Side-chain swaps in a nanobody designed against NrdR

The starting design was a 125-residue nanobody, modelled against the transcriptional repressor NrdR from Actinomycetota. Every structure and effect described here was computed, and none was confirmed by experiment. Residues are numbered sequentially along each chain, without an antibody numbering scheme.

Target sequence: MRCPFCHNPDSRVIDSREADEGATTRRRRSCPACGRRFTTVEEAVLAVVKRSGVSEPFNRSKVVAGVRRACQGRPVDEDQLQKLAQQVEDAIRATGAAEVPSNEVGLAILRPLRELDEVAYLRFASVYRAFTSLEDFEKEITELRARHVAAGTPPLPGMQDPPARRRGGGRGQAASGGSAAAT

Starting nanobody: QVQLVESGGGSVQAGGSLRLSCAASGQTSSIKIMGWFRQAPGKEREGVAALRTGGGSTYYADSVKGRFTVSLDNAKNTVYLQMNSLKPEDTALYYCAALALIDDDSNFLAPEYYWGQGTQVTVSA

Predicted starting complex, target first:
Amino acid sequence: MRCPFCHNPDSRVIDSREADEGATTRRRRSCPACGRRFTTVEEAVLAVVKRSGVSEPFNRSKVVAGVRRACQGRPVDEDQLQKLAQQVEDAIRATGAAEVPSNEVGLAILRPLRELDEVAYLRFASVYRAFTSLEDFEKEITELRARHVAAGTPPLPGMQDPPARRRGGGRGQAASGGSAAAT
Amino acid sequence: QVQLVESGGGSVQAGGSLRLSCAASGQTSSIKIMGWFRQAPGKEREGVAALRTGGGSTYYADSVKGRFTVSLDNAKNTVYLQMNSLKPEDTALYYCAALALIDDDSNFLAPEYYWGQGTQVTVSA
């Protein structure tokens, strides 16, 4: 590795330690030309290509933050969000790709989100799956209703209620009007 | 960010027609679904009609099927609700809504809801 101080093309590893539960390797390096020491970190490369074409590192904390915002008003805790973000990373890395489109990260959220909170799942699915027919949307609702009967869980989502936040502090919520189009 | 501005509400006799408009501005290319909700006095809020901005699917509540038509003018980023054969039961505050995928710092496109302020529709017996 090139020395960051004198730009000598070589440096020697003098110590290596694992970090982040083995996800990274920290290496202490010494430059044979200038004698200075520095630390490098090795980790598996995974990048996200944004809609703009800009590439950025995949970051579970960013995935958690984005899902938390999309689950606003839902009974989802931080531990569940951390587990979901790990499942998303595992699914993406299993493809073997070093770069993924941000849309593919969103699609990878759908499966673990379905198990976590069905209302939040339908918010994501309504925009990510791009249901192109009433039959496609109805199939998704039917599958969730079958699971809801087994688990005894809540109603189908729709459009959010209008916010009343400035005067009464109300919150938006899903509406049932979308179910008419599912037929 | 997305902003929604509604217009076209008013009073009409039963059997009459009205056309509501909702103009979207800001990051309009990020909008995936646009539609209409309503809330009548003493009743729960309900979805009325919606469409996907990429074409194809439209959605209608059973109570308005065959009478109301939702449409989109992509050039103006404006969704319309044509309301025909209006009934006193259609009297409500009508809200425009949009569901968008917003590119932020979250590694993915986050879904986010946007609402208009509402426009009143009153149908006299």
């Amino acid at each position: 590795m090139r020395c960051p101080f004198c730009h000598n093309p070589d440096s020697r590893v003098i110590d290596s330690r694992e970090a982040d539960e083995g996800a990274t390797t920290r290496r202490r390096r010494s430059c044979p030309a200038c004698g200075r020491r520095f630390t490098t970190v090795e980790e598996a490369v995974l990048a996200v290509v944004k809609r703009s074409g800009v590439s950025e590192p995949f970051n579970r904390s960013k995935v958690v933050a984005g899902v938390r915002r999309a689950c606003q008003g839902r009974p989802v805790d931080e531990d569940q969000l951390q587990k979901l973000a790990q499942q998303v990373e595992d699914a993406i890395r299993a493809t073997g790709a070093a770069e993924v489109p941000s849309n593919e990260v969103g699609l990878a959220i759908l499966r673990p989100l379905r198990e976590l909170d069905e209302v939040a799942y339908l918010r994501f699915a309504s925009v990510y799956r791009a249901f192109t027919s009433l039959e496609d949307f109805e199939k998704e609702i039917t599958e969730l209703r079958a699971r809801h009967v087994a688990a005894g869980t809540p109603p189908l989502p729709g459009m959010q209620d209008p916010p009343a936040r400035r005067r009464g502090g109300g919150r938006g919520q899903a509406a049932s009007g979308g179910s008419a189009a599912a037929t | 960010q997305v902003q929604l501005v509604e217009s076209g509400g008013g009073s009409v006799q039963a059997g009459g027609s009205l056309r509501l408009s909702c103009a979207a501005s800001g990051q309009t290319s990020s909008i995936k679904i646009m539609g209409w909700f309503r809330q009548a006095p003493g009743k729960e809020r309900e979805g009325v009609a919606a469409l996907r901005t990429g074409g194809g699917s439209t959605y209608y509540a059973d109570s308005v099927k065959g009478r109301f038509t939702v449409s989109l003018d992509n050039a103006k980023n404006t969704v319309y609700l044509q309301m025909n054969s209006l009934k006193p039961e259609d009297t409500a505050l009508y809200y425009c809504a949009a569901l968008a995928l917003i590119d932020d710092d979250s590694n993915f496109l986050a879904p986010e809801y946007y609402w208009g302020q509402g426009t009143q529709v009153t149908v006299s017996a």

The nanobody met the target mainly through its CDR3 loop. Phe108 sat among nonpolar residues from several target helices, and Asn107 lay against a neighbouring strand and loop. Leu99, Leu101 and Pro111 rested on the target helix carrying Phe124, Val127 and Tyr128, while the aspartates at binder positions 103 to 105 paired with the target's Lys50 and Arg69. CDR2 and the framework added contacts around the edge. Each mutant was made from the best design so far, called the baseline, and compared with it.

Mutant 1. The swap p.Asp103Glu lengthened an acidic CDR3 side chain that formed a salt bridge with the target's Lys50. Predicted binding was unchanged, and the baseline stayed. Glu103 found no stable partner, and the nanobody shifted, gaining contact with target Gly66 while releasing Tyr128 and Leu134. The original salt bridge seemed dispensable in this setting.

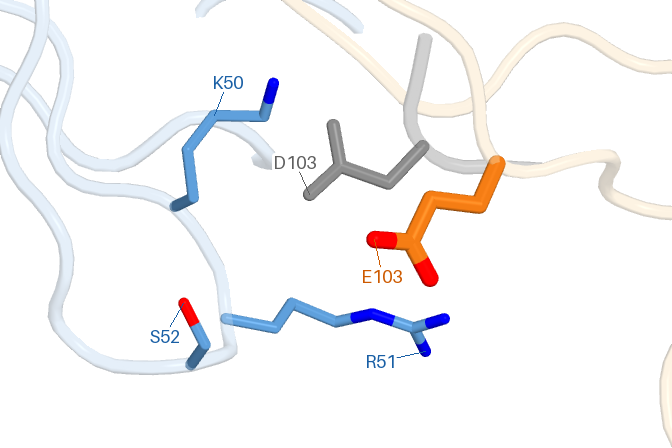
The p.Asp103Glu swap beside target Lys50, Arg51 and Ser52, with the old side chain gray, the new one orange and target residues blue. The close-ups each come from a single predicted structure, whose polar contacts are dashed; a bond that most other predictions lack is treated as absent in the text.

Mutant 2. In p.Phe108Gly, CDR3 lost the ring that nestled among the target's Val63, Gly66, Val67, Val105, Gly106, Ile109 and Phe124. The predicted effect was negative. The mutant could not be placed confidently on the target. Glycine probably left this hydrophobic pocket empty while also making the loop more flexible.

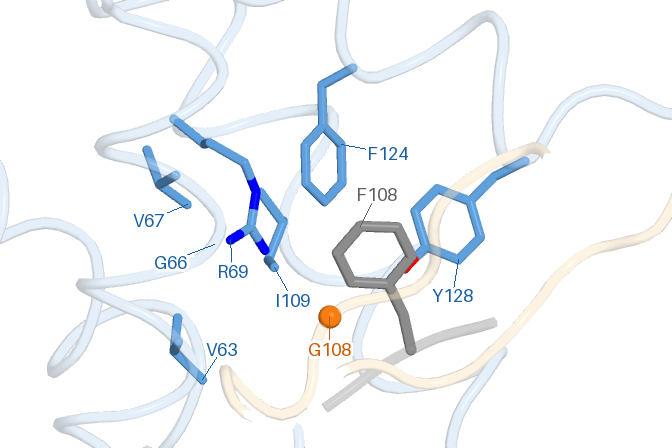
The p.Phe108Gly swap with target Val63, Val67, Ile109 and Phe124.

Mutant 3. Two CDR3 swaps came together, p.Leu101Val and p.Pro111Val. The leucine had rested on target Val127 and Tyr128, and the proline on target Ala70 and Phe124. The pair was predicted to impair binding, and no reliable pose emerged. Valine has less reach than leucine and lacks proline's backbone restraint, so either swap could have been responsible.

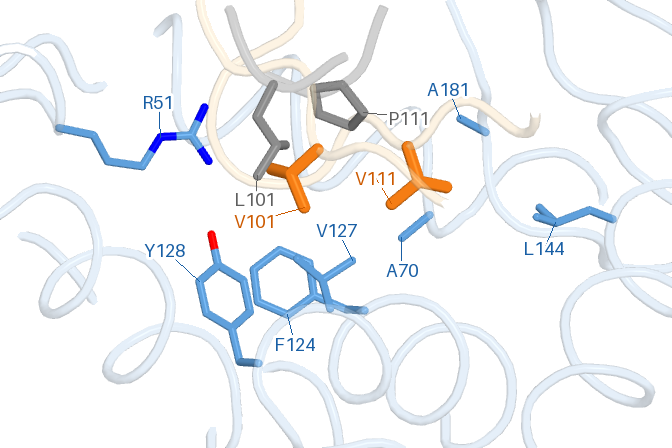
The p.Leu101Val and p.Pro111Val swaps with target Ala70, Phe124, Val127 and Tyr128.

Mutant 4. This mutant combined p.Asp104Arg and p.Ser106Pro in CDR3. Asp104 had a salt bridge to target Arg69 and a hydrogen bond from its backbone to Lys50, whereas Ser106 only grazed the target's Lys62, Gly66 and Arg69. Predicted binding was reduced, and the placement became uncertain. An arginine may have been repelled by this basic surface, or the proline may have distorted the loop.

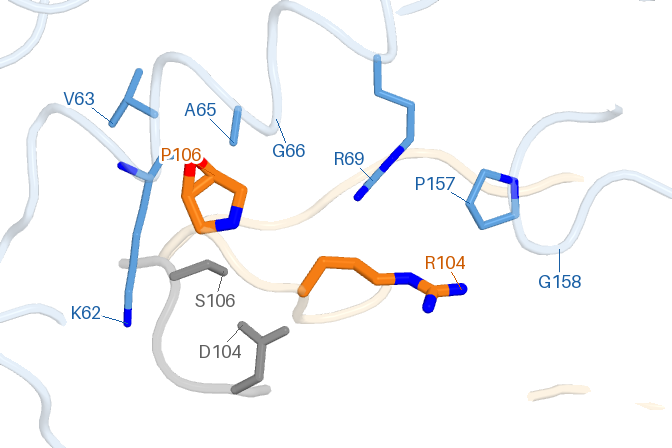
The p.Asp104Arg and p.Ser106Pro swaps near target Lys62, Gly66 and Arg69.

Mutant 5. With p.Leu101Thr, a small polar residue replaced the CDR3 leucine lying on target Val127 and Tyr128. The swap was predicted to impair binding. No dependable pose was available to inspect, but threonine is shorter and carries a hydroxyl, so it plausibly covered this nonpolar patch less well.

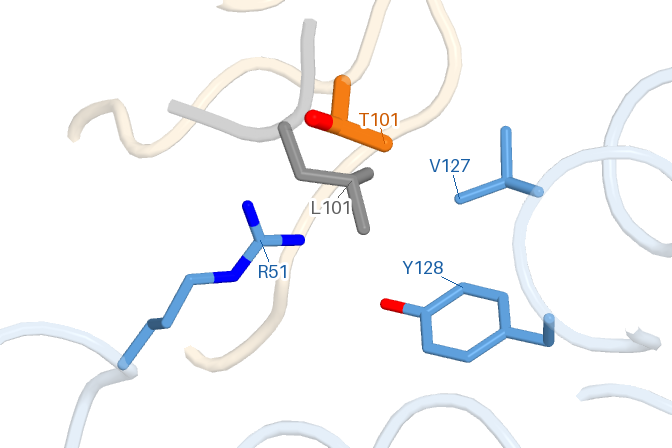
The p.Leu101Thr swap beside target Arg51, Val127 and Tyr128.

Mutant 6. The swap p.Ala110Tyr put a large ring at a CDR3 position that had only brushed the target's Tyr128. Here the predicted effect was negative, and the model did not settle on a trustworthy arrangement. Sparse contacts need not mean free space: between the binder's Phe108 and Pro111, there may have been no room for tyrosine.

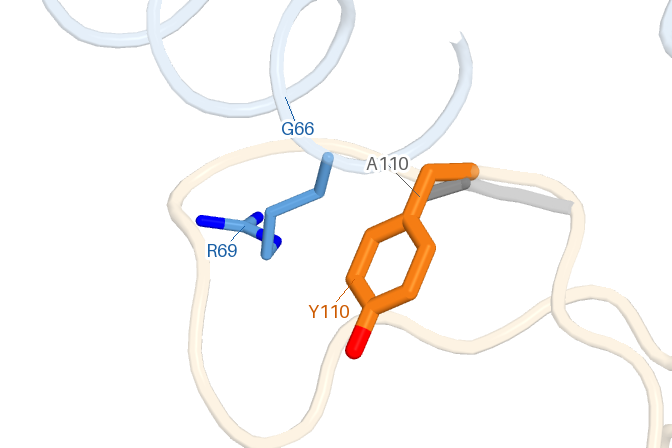
The p.Ala110Tyr swap near target Gly66 and Arg69, with the mutant laid onto the earlier design's pose.

Mutant 7. In p.Leu109Pro, the CDR3 residue being replaced leaned on target Arg51 and used its backbone to hydrogen-bond with Tyr128. Predicted binding was greatly improved, and this mutant became the baseline. Pro109 kept both interactions and also reached the target's Ser102 and Asn103. The pose shifted, giving the binder's Asp103 a salt bridge to Arg51 and bringing Pro111 against target Arg123. Proline restricts the backbone, so it may have held the loop in a shape that fitted the site, right beside Phe108.

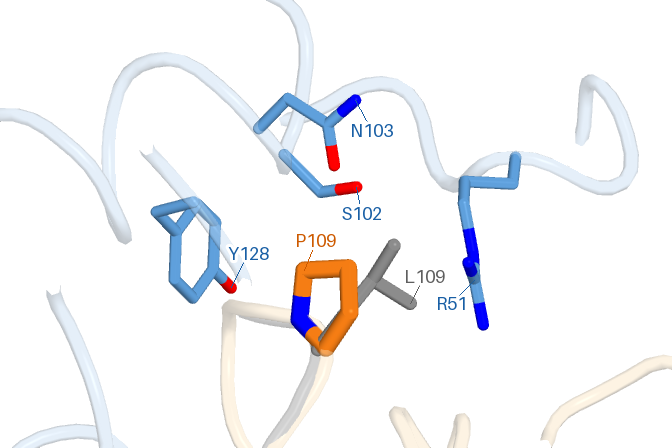
The p.Leu109Pro swap with target Arg51, Ser102, Asn103 and Tyr128.

Mutant 8. The swaps p.Asn107Ser and p.Phe108Leu altered neighbours in CDR3. Phe108 filled the hydrophobic pocket. Asn107 lay against the target's Val48, Phe58, Lys62 and Val63, and hydrogen-bonded to Glu56 and the backbone of Pro57 and Asn59. The predicted effect was strongly negative, with no credible pose. Serine probably could not span the amide's hydrogen bonds, and leucine offered less surface than the ring, but their shares could not be separated.

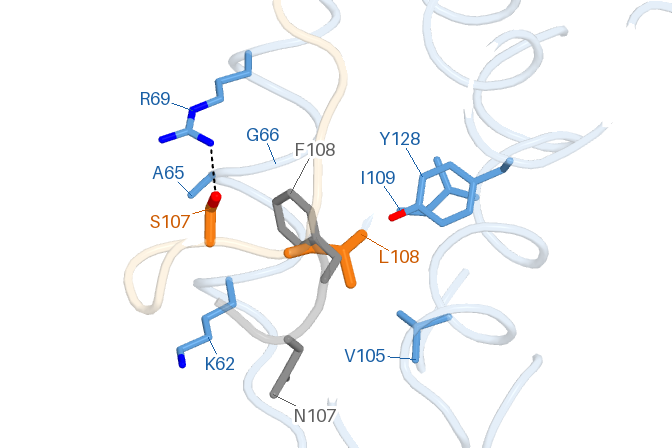
The p.Asn107Ser and p.Phe108Leu swaps with target Lys62, Gly66, Val105 and Ile109.

Mutant 9. Here p.Asp103Ile removed the charge paired with target Arg51, and p.Phe108Met put a flexible chain in place of the ring in the pocket. Together they were predicted to impair binding severely. The nanobody's position was left unresolved. A lost salt bridge, a poorly filled pocket or both could account for this.

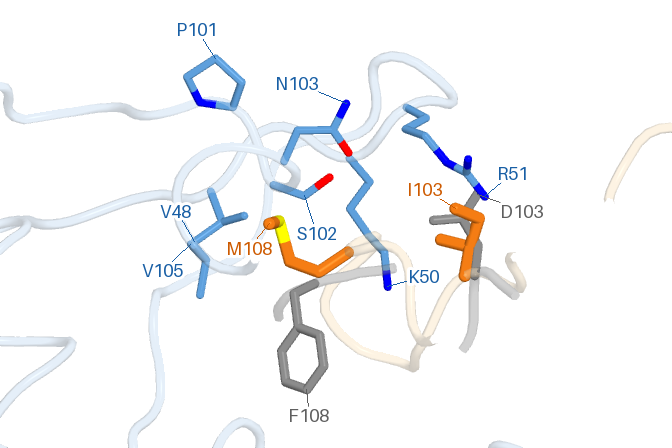
The p.Asp103Ile and p.Phe108Met swaps near target Lys50, Arg51 and Val105, with the mutant laid onto the earlier design's pose.

Mutant 10. The swap p.Pro111Val now appeared alone, at a proline that touched target Arg123, Phe124 and Val127. Predicted binding was reduced. Val111 kept Val127 and picked up Leu144 as the nanobody moved. The binder's Ile33, Phe37 and Leu99 gathered on target Phe137, but its Arg52 lost a hydrogen bond to the Ser126 backbone and its Lys32 left Val127. The new contacts apparently did not make up for the seating that proline had provided.

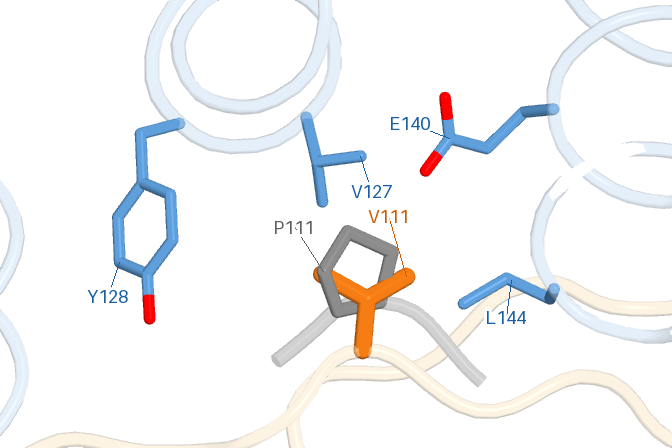
The p.Pro111Val swap with target Val127, Tyr128 and Leu144, with the old binder laid onto the new pose.

Mutant 11. With p.Pro111Trp, the largest side chain replaced that same proline against target Arg123, Phe124 and Val127. The predicted effect was negative and large, and no convincing complex formed in the model. Tryptophan was probably too bulky for a spot so close to the helix and, like valine, it gave up the backbone restraint.

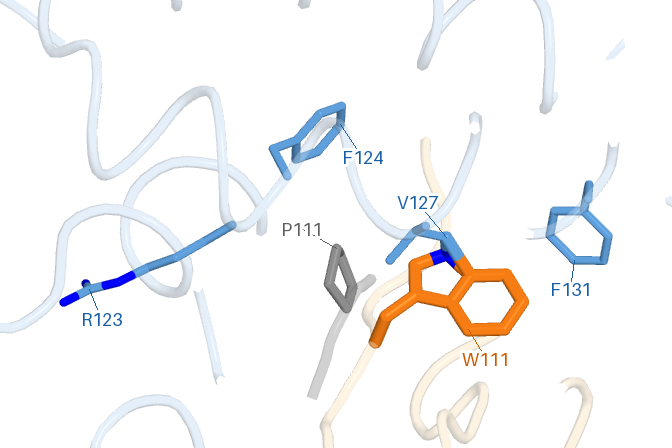
The p.Pro111Trp swap with target Arg123, Phe124, Val127 and Phe131.

Mutant 12. This mutant paired p.Arg52Lys in CDR2 with p.Tyr114Gln in CDR3. The arginine hydrogen-bonded to the backbone of target Ser126, while the tyrosine had no lasting contact. Predicted binding was essentially unchanged, so neither swap was kept. Lys52 only skimmed the target's Ser126, Arg129 and Phe131, and Gln114 remained unengaged. Small gains and losses elsewhere, including a new salt bridge from binder Glu112 to target Arg69, may have balanced out.

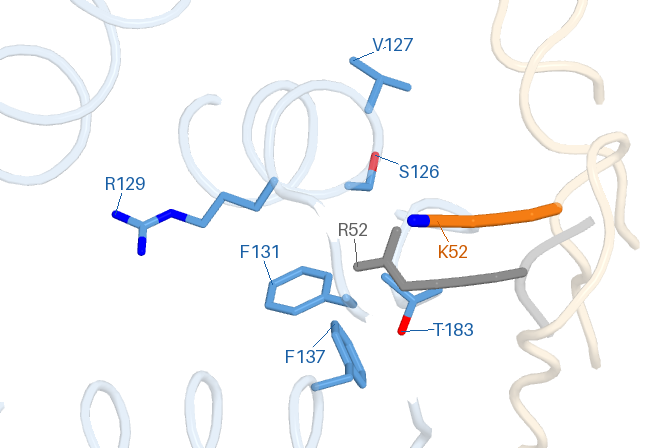
The p.Arg52Lys swap near target Ser126, Arg129 and Phe131.

Mutant 13. The swaps were p.Tyr59Ser, at a CDR2 residue then touching target Pro157, and p.Pro109Phe, at the proline set against target Arg51, Ser102, Asn103 and Tyr128. Predicted binding was sharply reduced, and the pose could not be trusted. Giving up the proline was a plausible cause, considering mutant 7, although the loss of the tyrosine ring could also have contributed.

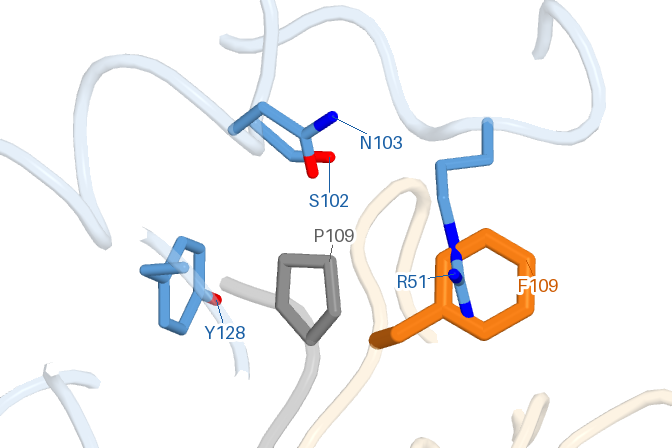
The p.Pro109Phe swap with target Arg51, Ser102, Asn103 and Tyr128, with the mutant laid onto the earlier design's pose.

Mutant 14. The swap p.Asp103Glu returned, together with p.Tyr113Ile, also in CDR3. Asp103 was paired with target Arg51, and Tyr113 lay on Gln160 and Ala174 near the target's C-terminal end. The pair was predicted to improve binding and became the new baseline. In a shifted pose, Glu103 kept the salt bridge, packed along target Lys50 and Arg51, and hydrogen-bonded to Ser102 and the Arg51 backbone, while its own backbone bonded to Lys50. Ile113 settled on target Arg123. The binder's Asp104 traded its salt bridge with Arg69 for a backbone hydrogen bond. Glutamate's reach and isoleucine's packing may each have helped. Neither was tested alone on this baseline, and the glutamate had made no predicted difference in mutant 1.

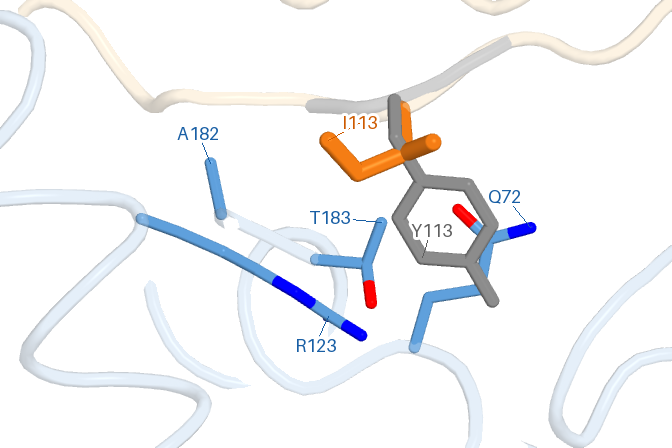
The p.Tyr113Ile swap near target Gln72 and Arg123, with the old binder laid onto the new pose.

Mutant 15. In p.Phe108Thr, a short polar side chain replaced the ring enclosed by the target's Val63, Val67, Val105, Ile109 and Phe124. The predicted effect was strongly negative, and the nanobody had no well-defined position. Like glycine, threonine was probably too small to fill the pocket, and its hydroxyl would have been poorly suited to the nonpolar lining.

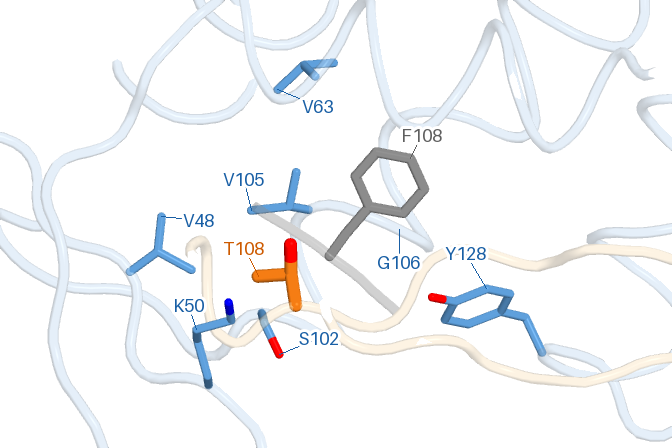
The p.Phe108Thr swap with target Val63, Val105, Gly106 and Tyr128, with the mutant laid onto the earlier design's pose.

Mutant 16. The swap p.Pro111Leu changed the proline now resting on target Arg123 and Phe124. It was predicted to impair binding greatly, and the modelled placement was unreliable. With valine and tryptophan also disfavored, hydrophobicity alone seemed insufficient here. Proline's compact ring and fixed backbone were the likelier requirements.

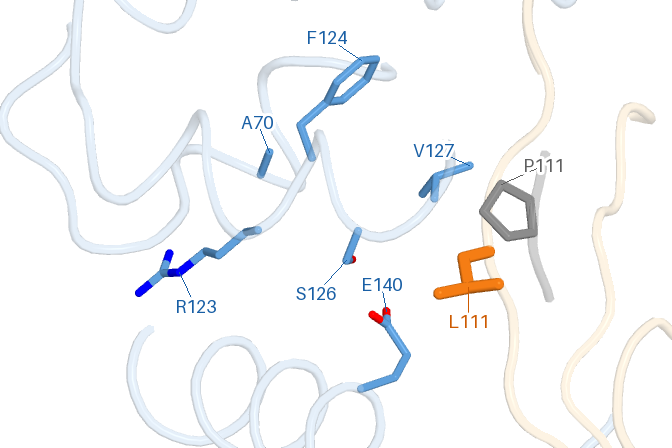
The p.Pro111Leu swap with target Ala70, Arg123, Phe124 and Val127.

Mutant 17. With p.Asp105Thr, CDR3 lost a charge that by now made only glancing contact with target Lys50, Lys62, Ala65 and Arg69. Predicted binding was about the same, and the baseline was retained. Thr105 hydrogen-bonded to Arg69, but the pose shifted. The binder's Asp104 lost its bond to that arginine, and CDR2 lost contacts with target Phe131 and Leu134. This peripheral position apparently did not need a charge.

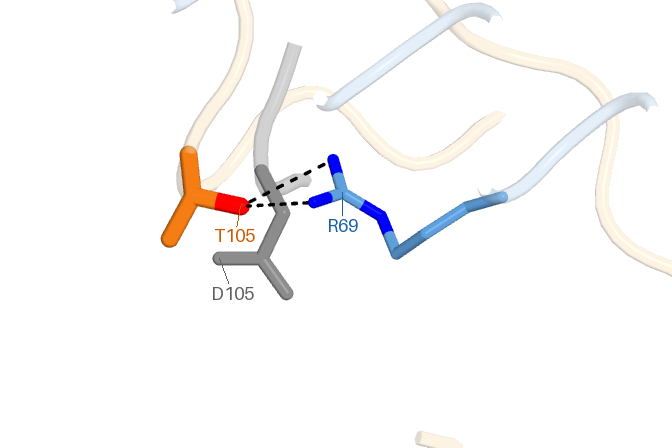
The p.Asp105Thr swap beside target Arg69.

Mutant 18. The swap p.Tyr59Asp placed an acid where a CDR2 ring lay on the target's Leu134. Predicted binding was greatly reduced. Asp59 held no persistent contact, and the nanobody moved. A charge would suit that nonpolar spot poorly, but the contacts did not explain the size of the drop, since mutants 1 and 17 had lost the Leu134 contact at no predicted cost.

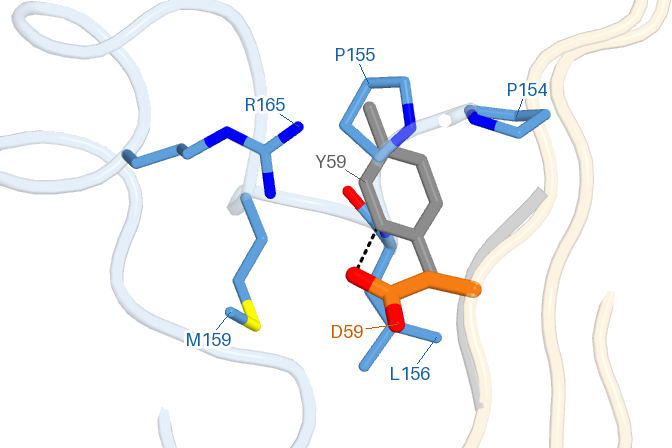
The p.Tyr59Asp swap near target Pro154, Pro155, Leu156 and Met159, with the old binder laid onto the new pose.

The best design overall was mutant 14, carrying p.Asp103Glu, p.Leu109Pro and p.Tyr113Ile. Its predicted binding was far better than that of the starting design, although confidence in the modelled interface was only moderate.

Final nanobody: QVQLVESGGGSVQAGGSLRLSCAASGQTSSIKIMGWFRQAPGKEREGVAALRTGGGSTYYADSVKGRFTVSLDNAKNTVYLQMNSLKPEDTALYYCAALALIEDDSNFPAPEIYWGQGTQVTVSA

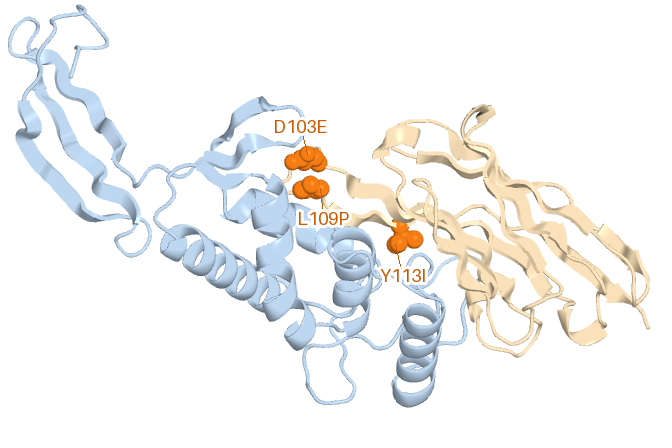
The whole final complex, with the target pale blue, the binder pale orange and the side chains that differ from the start shown as orange spheres.

Against this target, the predictions favored a firmly shaped CDR3 with phenylalanine at binder position 108, filling the pocket lined by target Val63, Val67, Val105, Ile109 and Phe124. Prolines were favored at binder positions 109 and 111, with a small residue between them and leucine at 101 against target Val127. Asn107 supplied hydrogen bonds beside the pocket, though it was never changed alone. Glutamate at 103, facing target Lys50 and Arg51, and isoleucine at 113, on target Arg123, were favored as a pair. In CDR2, tyrosine at 59 was preferred to aspartate, while binder positions 52, 105 and 114 tolerated the swaps tried.

The predictions argued against shrinking Phe108, replacing either proline, adding bulk at 110, or putting a short polar residue at 101 or an acid at 59. Less certainly, they disfavored arginine at 104 combined with proline at 106, near the target's basic surface.